Biochemist: The target is an ANTAR domain-containing protein from Gammaproteobacteria, possibly just one domain of it: MTQKKLLLVSSNEKNLDRLSNILIKANCDVQTAESKEQALLISDQFTPDLVLLDNTYYNDDGSDLTQGLFESGTLFLFICQHEIEKISLTSNNPDKLLDLLPDINITLKWATDIRRLKETEQRYSKAIQTGRVVDVVIGILMERHNLQRESAFELLRQRARSERVQLRILAQEILDAEEKINAIRPK

The starting minibinder is: SLEETKEELIRFINELLENPKDDTIRRVSKITGKDGDKYVSDYKSGKITAVKLIMQLIYDMQMFLAKNS

Computed backbone of the complex, before any changes:
Amino acid sequence: MTQKKLLLVSSNEKNLDRLSNILIKANCDVQTAESKEQALLISDQFTPDLVLLDNTYYNDDGSDLTQGLFESGTLFLFICQHEIEKISLTSNNPDKLLDLLPDINITLKWATDIRRLKETEQRYSKAIQTGRVVDVVIGILMERHNLQRESAFELLRQRARSERVQLRILAQEILDAEEKINAIRPK
Amino acid sequence: SLEETKEELIRFINELLENPKDDTIRRVSKITGKDGDKYVSDYKSGKITAVKLIMQLIYDMQMFLAKNS
């Protein structure tokens, strides 16, 4: 089982220490940040599976952090300081720890499933788009060069290999160029 | 409550991987303050990746709750 990487962001050092200790005992790899600037630096280096932000980062002052995490595709979740404080006050209460841990565990499983979905989605999307764009470009090449389909496909494939680009990328470039040429014509 | 709202969002995200039910889409609209059908449409049309959609859902839900609590 791969250890989950968590980044905790809060200006409340006491709550950071307490939550960090709980998550480390739950076999998570934990780093902490006390400011948005520190969080962005650590996030780039640590590449966390999930960033936990206390709710003080809801406001506009936190928007640079959440926007940066959003743009990098780093999943984040706000967690209420009240929940962290309740765990601190109950001092090793297993029921309260289970309440916090299940939410985090569900979110971490979700982050893992999202990564797997992202990989599967990217693979399926590339396969579908590659086939559709490549089929259109094969048709263009067949028409322009009076080629059989197999010959047009091989021509496209060999050109992609010689230019050291993916077949889909070359096909998309050809399709874009075709559309620019077609747009010059009067309607 | 916030915890119940998080559970509804988690349910929607899990259903998005398969095919979200109309009732779940409607509940997402209530908790995010946004059009739930637009999330699905943007995802299925390819305007947004699954990861960024889920990040957007979580962000919208938490911002809506903060503004209306």
């Amino acid at each position: 089982m791969t250890q989950k990487k968590l980044l905790l962001v809060s200006s409340n050092e006491k709550n950071l220490d307490r939550l960090s200790n709980i998550l480390i005992k739950a076999n998570c790899d934990v780093q902490t940040a006390e400011s948005k600037e520190q969080a962005l630096l650590i996030s780039d280096q640590f590449t966390p599976d999930l960033v936990l932000l206390d709710n003080t980062y809801y406001n506009d002052d936190g928007s640079d952090l959440t926007q940066g995490l959003f743009e990098s595709g780093t999943l984040f979740l706000f967690i209420c300081q009240h929940e962290i404080e309740k765990i601190s006050l109950t001092s090793n209460n297993p029921d309260k720890l289970l309440d916090l841990l299940p939410d985090i565990n569900i979110t971490l499983k979700w982050a893992t499933d999202i990564r797997r979905l992202k990989e599967t989605e990217q693979r399926y999307s590339k396969a579908i788009q590659t086939g559709r764009v490549v089929d259109v470009v094969i048709g263009i090449l067949m028409e322009r060069h009076n080629l059989q389909r197999e010959s047009a496909f091989e021509l496209l494939r060999q050109r992609a290999r010689s230019e050291r680009v993916q077949l889909r990328i070359l096909a998309q470039e050809i399709l874009d160029a075709e559309e620019k040429i077609n747009a010059i014509r009067p309607k | 409550s916030l915890e119940e709202t998080k559970e509804e969002l988690i349910r929607f995200i899990n259903e998005l991987l398969e095919n979200p039910k109309d009732d779940t889409i409607r509940r997402v609209s209530k908790i995010t303050g946004k059009d739930g059908d637009k999330y699905v449409s943007d995802y299925k049309s390819g305007k947004i990746t699954a990861v960024k959609l889920i990040m957007q859902l979580i962000y919208d839900m938490q911002m809506f709750l903060a503004k209306n609590s």

What is the site like?

Structural biologist: It includes the target's Thr66 to Phe78, running from helix through loop to strand, and a helical face from Asp103 to Glu121. Every structure and outcome here is computed rather than measured.

Biochemist: What does I10A+I13V+V51Y+Q56R do to the binder?

Structural biologist: The start has no reliable pose, hence no contacts to compare. The variant is favored by the calculation and becomes the parent sequence. In binder helix 4, Tyr51 lies against target Ile114 and Lys118, its backbone hydrogen-bonding to Glu121, while Arg56 meets target Phe70. Ala10 and Val13, in helix 1, make no steady contact. The added surface may help, but no substitution can be credited alone.

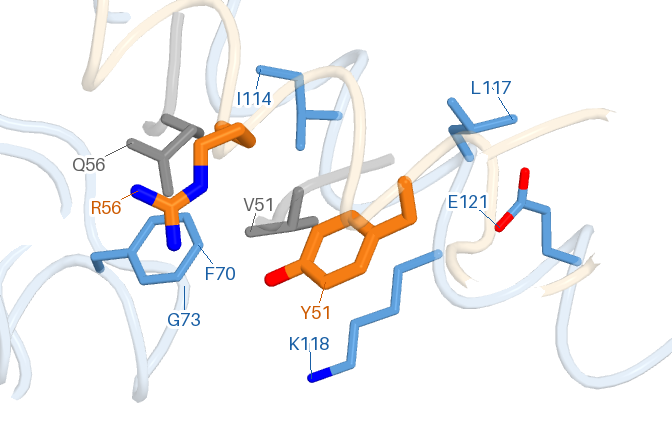
V51Y and Q56R near target Phe70, Ile114, Lys118 and Glu121, with old side chains gray, new ones orange and target residues blue. Throughout, dashed lines are the polar contacts of just the one model drawn; the discussion ignores those that don't recur across predictions.

Biochemist: And L2N+M55R+Y59G+M63Y?

Structural biologist: Binder Leu2 touches target Asp103, while Met55, Tyr59 and Met63 cover a largely nonpolar patch including target Phe70, Leu75, Phe76 and Phe78. Predicted binding is greatly reduced, and no reliable pose remains. Burying a charge or deleting a ring there could each be costly.

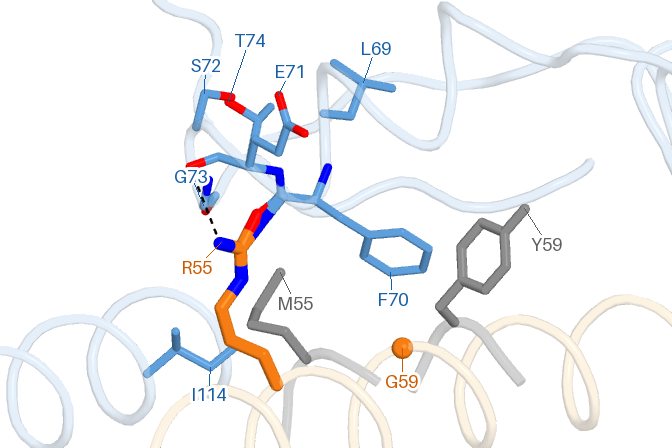
M55R and Y59G near target Leu69, Phe70, Gly73 and Ile114.

Biochemist: What about K6R+A10L+Y59H+Q62Y?

Structural biologist: Binder Lys6 rests on target Trp110, Ala10 has no steady partner, and Tyr59 and Gln62 both touch target Phe76, with Gln62 hydrogen-bonding to its backbone. The variant is strongly disfavored by the calculation. Its placement is uncertain, so the cause is unclear.

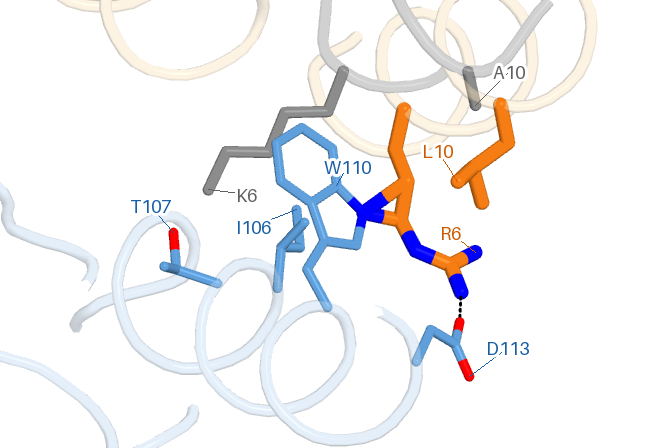
K6R and A10L near target Ile106, Trp110 and Asp113.

Biochemist: Q62H by itself?

Structural biologist: This replaces the amide bonded to target Phe76. It is predicted to be highly deleterious, leaving no dependable pose. A rigid ring may fit beside that strand less well than flexible glutamine.

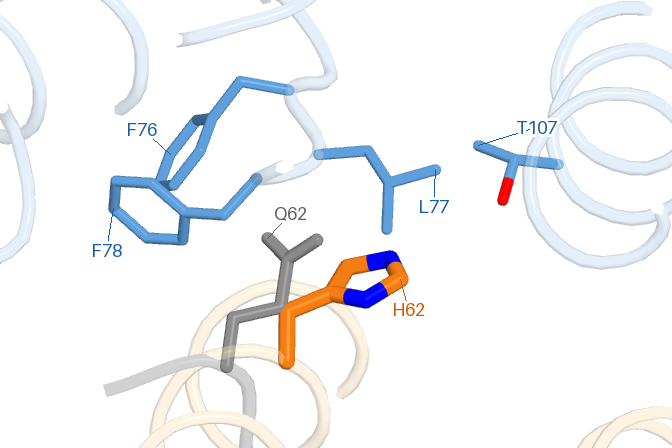
Q62H beside target Phe76, Leu77 and Phe78.

Biochemist: And L2I?

Structural biologist: Binder Leu2, at the start of helix 1, touches target Asp103. The substitution is expected to hurt, and the pose becomes uncertain. That one contact hardly explains such sensitivity.

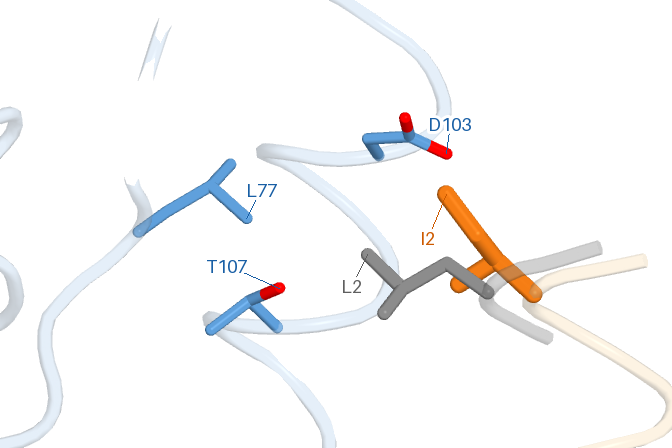
L2I, laid onto the earlier pose, near target Leu77, Asp103 and Thr107.

Biochemist: How does K6E+A50S+Q62R+A66T fare?

Structural biologist: Binder Lys6 and Gln62 meet target Trp110 and Phe76. Ala50's backbone bonds to target Glu121, and Ala66 sits against target Tyr58 and Phe78. This is expected to be a weaker binder, with no convincing pose. Glu6 might be repelled by nearby target aspartates, though nothing isolates that.

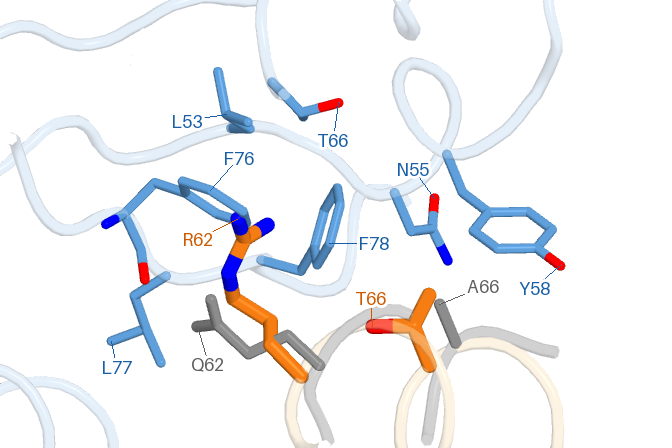
Q62R and A66T, laid onto the earlier pose, near target Tyr58, Phe76 and Phe78.

Biochemist: What happens with A10I+R27K+Y59F+M63I?

Structural biologist: Binder Ala10 and Arg27 lack steady contacts. Tyr59 touches target Thr66, Phe70 and Phe76, and Met63 touches target Tyr58 and Phe78. Predicted binding is improved, making this the parent sequence. Phe59 adds target Leu69 and Leu75, Ile63 shifts to target Phe76, and Gln62 gains target Leu77. Ile10 and Lys27 have no steady partners. Losing the hydroxyl plausibly lets ring 59 settle among nonpolar neighbors, though the four substitutions share the result.

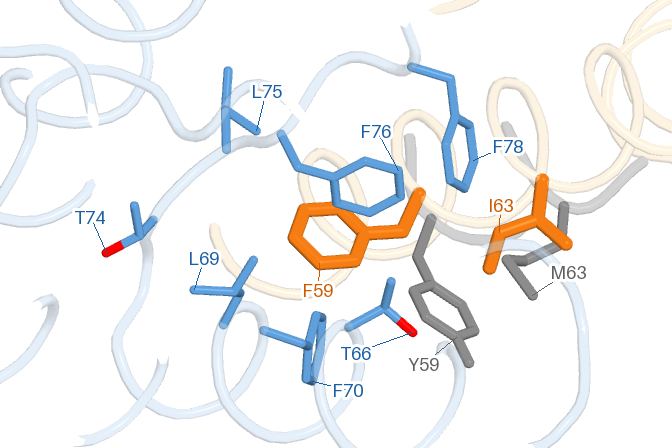
Y59F and M63I near target Leu69, Phe70, Leu75 and Phe76.

Biochemist: And N14D+Y51V+F59Y+I63M?

Structural biologist: Binder Asn14 has no steady contact, Tyr51 covers target Ile114, Leu117 and Lys118, and Phe59 and Ile63 share target Phe76. The calculation strongly disfavors this variant. The pose shifts: Val51 touches only target Glu121, Tyr59 loses target Leu69 and Leu75, and Gln62 leaves target Phe76. Disturbing both ends of helix 4 may unseat it.

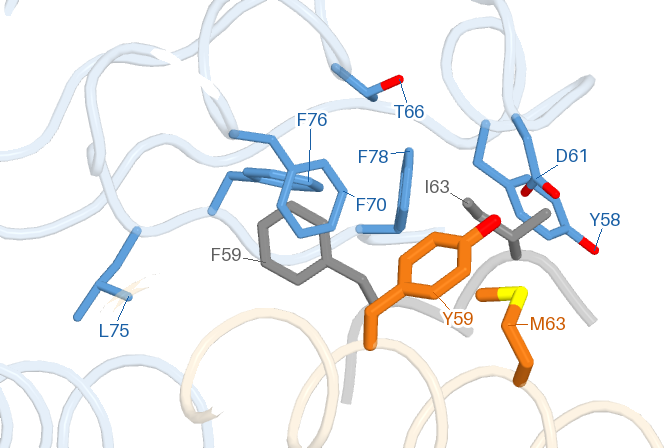
F59Y and I63M near target Tyr58, Phe70, Phe76 and Phe78.

Biochemist: What about K6Y+R56T+I58F+Q62Y?

Structural biologist: Binder Lys6 forms a salt bridge with target Asp113 and, like Ile58, touches target Trp110. Arg56 lies on target Phe70, and Gln62 bonds to target Phe76. A much weaker binder is expected. The new rings all find contacts, but the salt bridge and hydrogen bond disappear, Thr56 only grazes Phe70, and Phe59 loses target Leu69 and Leu75. Added bulk may displace better packing.

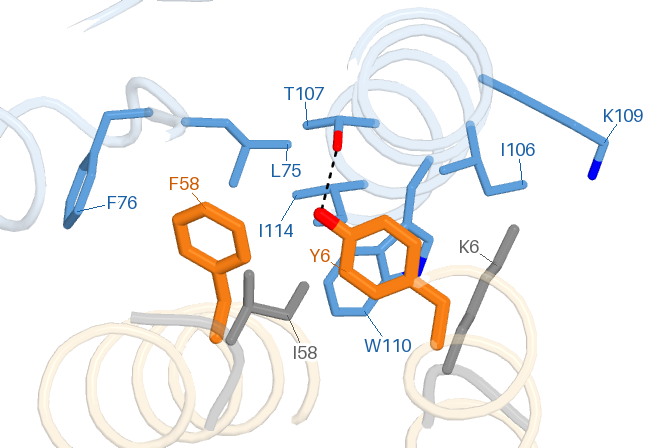
K6Y and I58F near target Leu75, Phe76, Ile106 and Trp110.

Biochemist: And E3D+R56Q+F59Y+S69R?

Structural biologist: Binder Glu3 touches target Ile106, Arg56 and Phe59 share target Phe70, and the terminal Ser69 brushes target Asn55. The combination is predicted to be deleterious. Asp3 and Gln56 keep their partners, and Arg69 gains a salt bridge to target Glu83. However, Tyr59 again misses target Leu69 and Leu75, which may outweigh that gain.

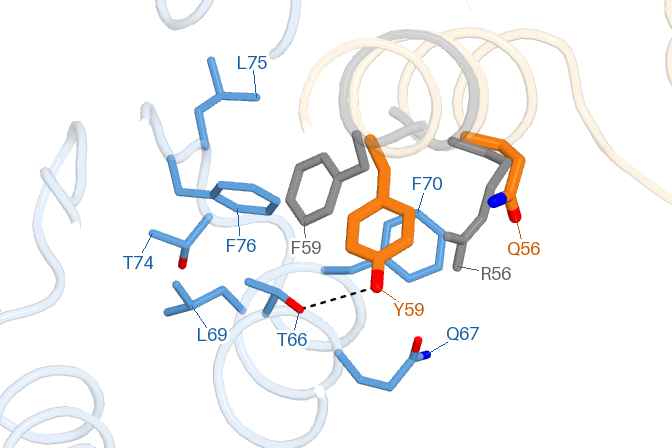
F59Y and R56Q near target Thr66, Leu69, Phe70 and Leu75.

Biochemist: What does Q62N do?

Structural biologist: Binder Gln62 bonds to the backbone of target Phe76 and touches Leu77. Predicted binding is reduced. Asparagine keeps the bond but loses Leu77, suggesting that reach matters here.

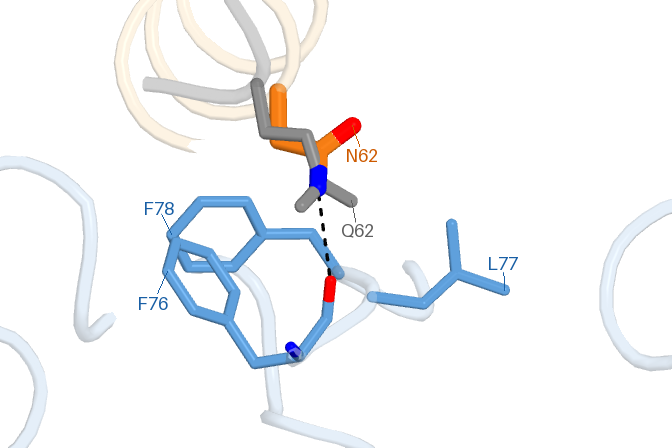
Q62N beside target Phe76, Leu77 and Phe78.

Biochemist: And Y51V alone?

Structural biologist: Binder Tyr51 spans target Ile114, Leu117 and Lys118. The substitution is expected to hurt. Valine keeps the backbone bond to target Glu121 but misses Ile114, as does binder Met55 now. The larger ring probably supports packing beyond its own position.

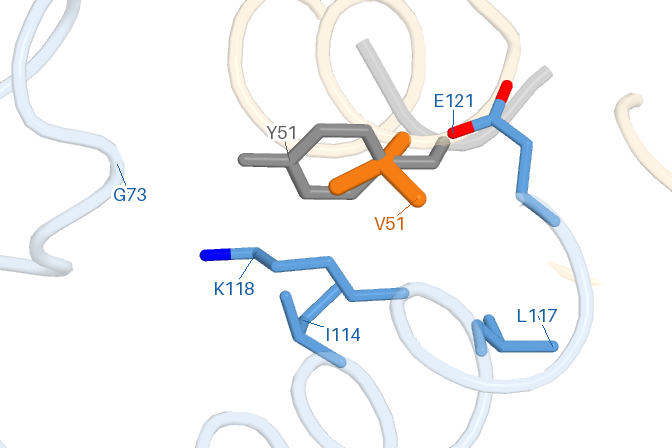
Y51V near target Ile114, Leu117, Lys118 and Glu121.

Biochemist: M55Y?

Structural biologist: Binder Met55 sits among target Phe70, Gly73, Leu75 and Ile114. Predicted binding is sharply reduced, with no trustworthy pose. The space probably suits a slender, flexible, nonpolar chain, consistent with the earlier arginine variant.

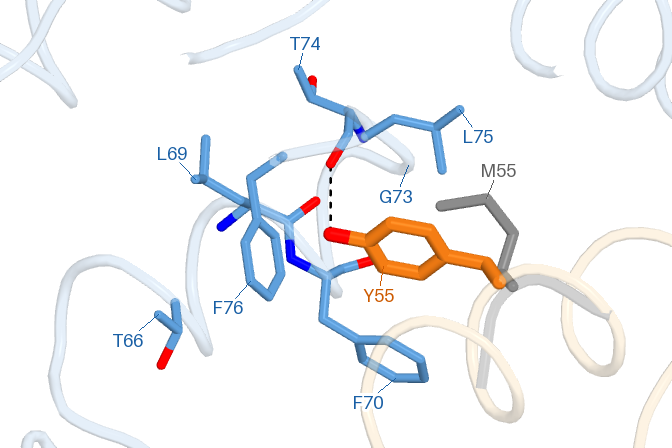
M55Y near target Phe70, Gly73 and Leu75.

Biochemist: And A50R?

Structural biologist: Binder Ala50, at the start of helix 4, only grazes target Leu117 and Glu121. The variant is expected to be a much stronger binder and becomes the parent sequence. Arg50 lies against Leu117, probably using its aliphatic stem. Helix 1 contacts also change: Lys6 pairs with target Asp103, Ile10 meets target Ile106, and Val13 reaches target Trp110. The Leu2 contact, Lys6's contact with Trp110 and Gln62's hydrogen bond are lost. The benefit may come partly from this resettling.

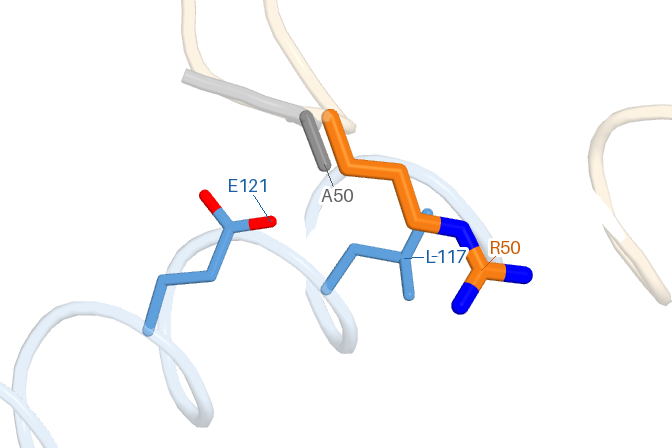
A50R near target Leu117 and Glu121.

Biochemist: What about I10L+R50K+I58W+Q62W?

Structural biologist: Binder Ile10 and Ile58 both touch target Trp110, Arg50 covers target Leu117, and Gln62 spans target Phe76 to Phe78. This is predicted to be strongly deleterious. Lys50 keeps Leu117, but Leu10 loses Trp110, Trp58 loses target Leu75, and Trp62 loses both phenylalanines. The two tryptophans may be too bulky.

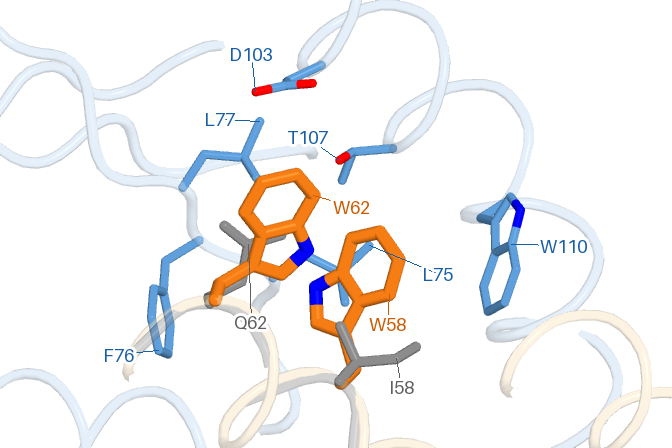
Q62W and I58W, with the old binder laid onto the new pose, near target Leu75, Leu77, Asp103 and Trp110.

Biochemist: And I10L+L17E+Y51F+I63V?

Structural biologist: Binder Ile10 and Leu17 touch target Trp110, with Leu17 also meeting Asp113. Tyr51 covers target Ile114 to Glu121, while Ile63 makes only glancing contacts. The variant is heavily disfavored by the calculation and has no reliable pose. Glu17 beside Asp113 is a plausible but unisolated cause.

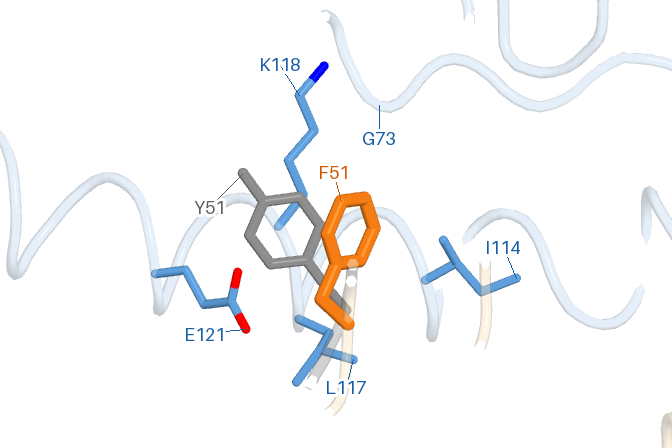
Y51F near target Ile114, Leu117, Lys118 and Glu121.

Biochemist: Which design is best overall?

Structural biologist: The one carrying I13V+R27K+A50R+V51Y+Q56R+Y59F+M63I, with Ile10 restored. It has a confident modelled interface and is expected to be a much stronger binder than the start: SLEETKEELIRFVNELLENPKDDTIRKVSKITGKDGDKYVSDYKSGKITRYKLIMRLIFDMQIFLAKNS

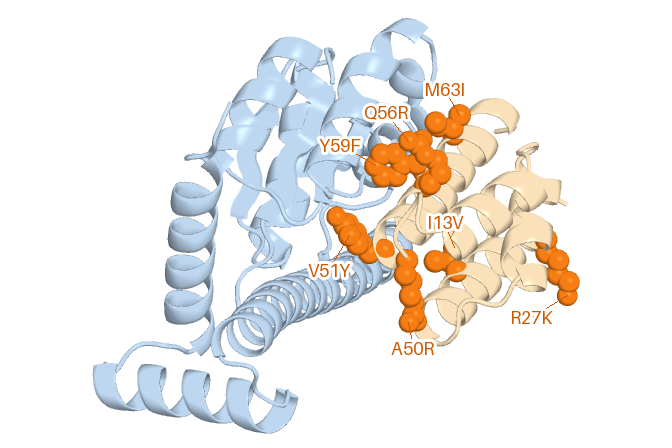
The final complex, with the target pale blue, the binder pale orange and side chains that differ from the start as orange spheres.

Biochemist: So what does this target want?

Structural biologist: The predictions favor a mostly nonpolar interface led by binder helix 4. Single substitutions give the clearest support: Arg50 against target Leu117, a large Tyr51 over target Ile114, a flexible Met55 beside target Gly73, and Gln62 reaching along the target strand. Combined variants suggest Phe59 over tyrosine beside target Leu69 and Leu75. In the final model, binder Ile10, Val13, Leu17, Ile58 and Met61 surround target Trp110, binder Asn14 hydrogen-bonds to it, and binder Lys6 pairs with target Asp103.

The predictions argue against valine at binder position 51, tyrosine at 55, and rings or a shorter amide at 62. More tentatively, they disfavor charge at 55, extra bulk at 58, and acidic residues at 6 or 17, near the target's aspartates.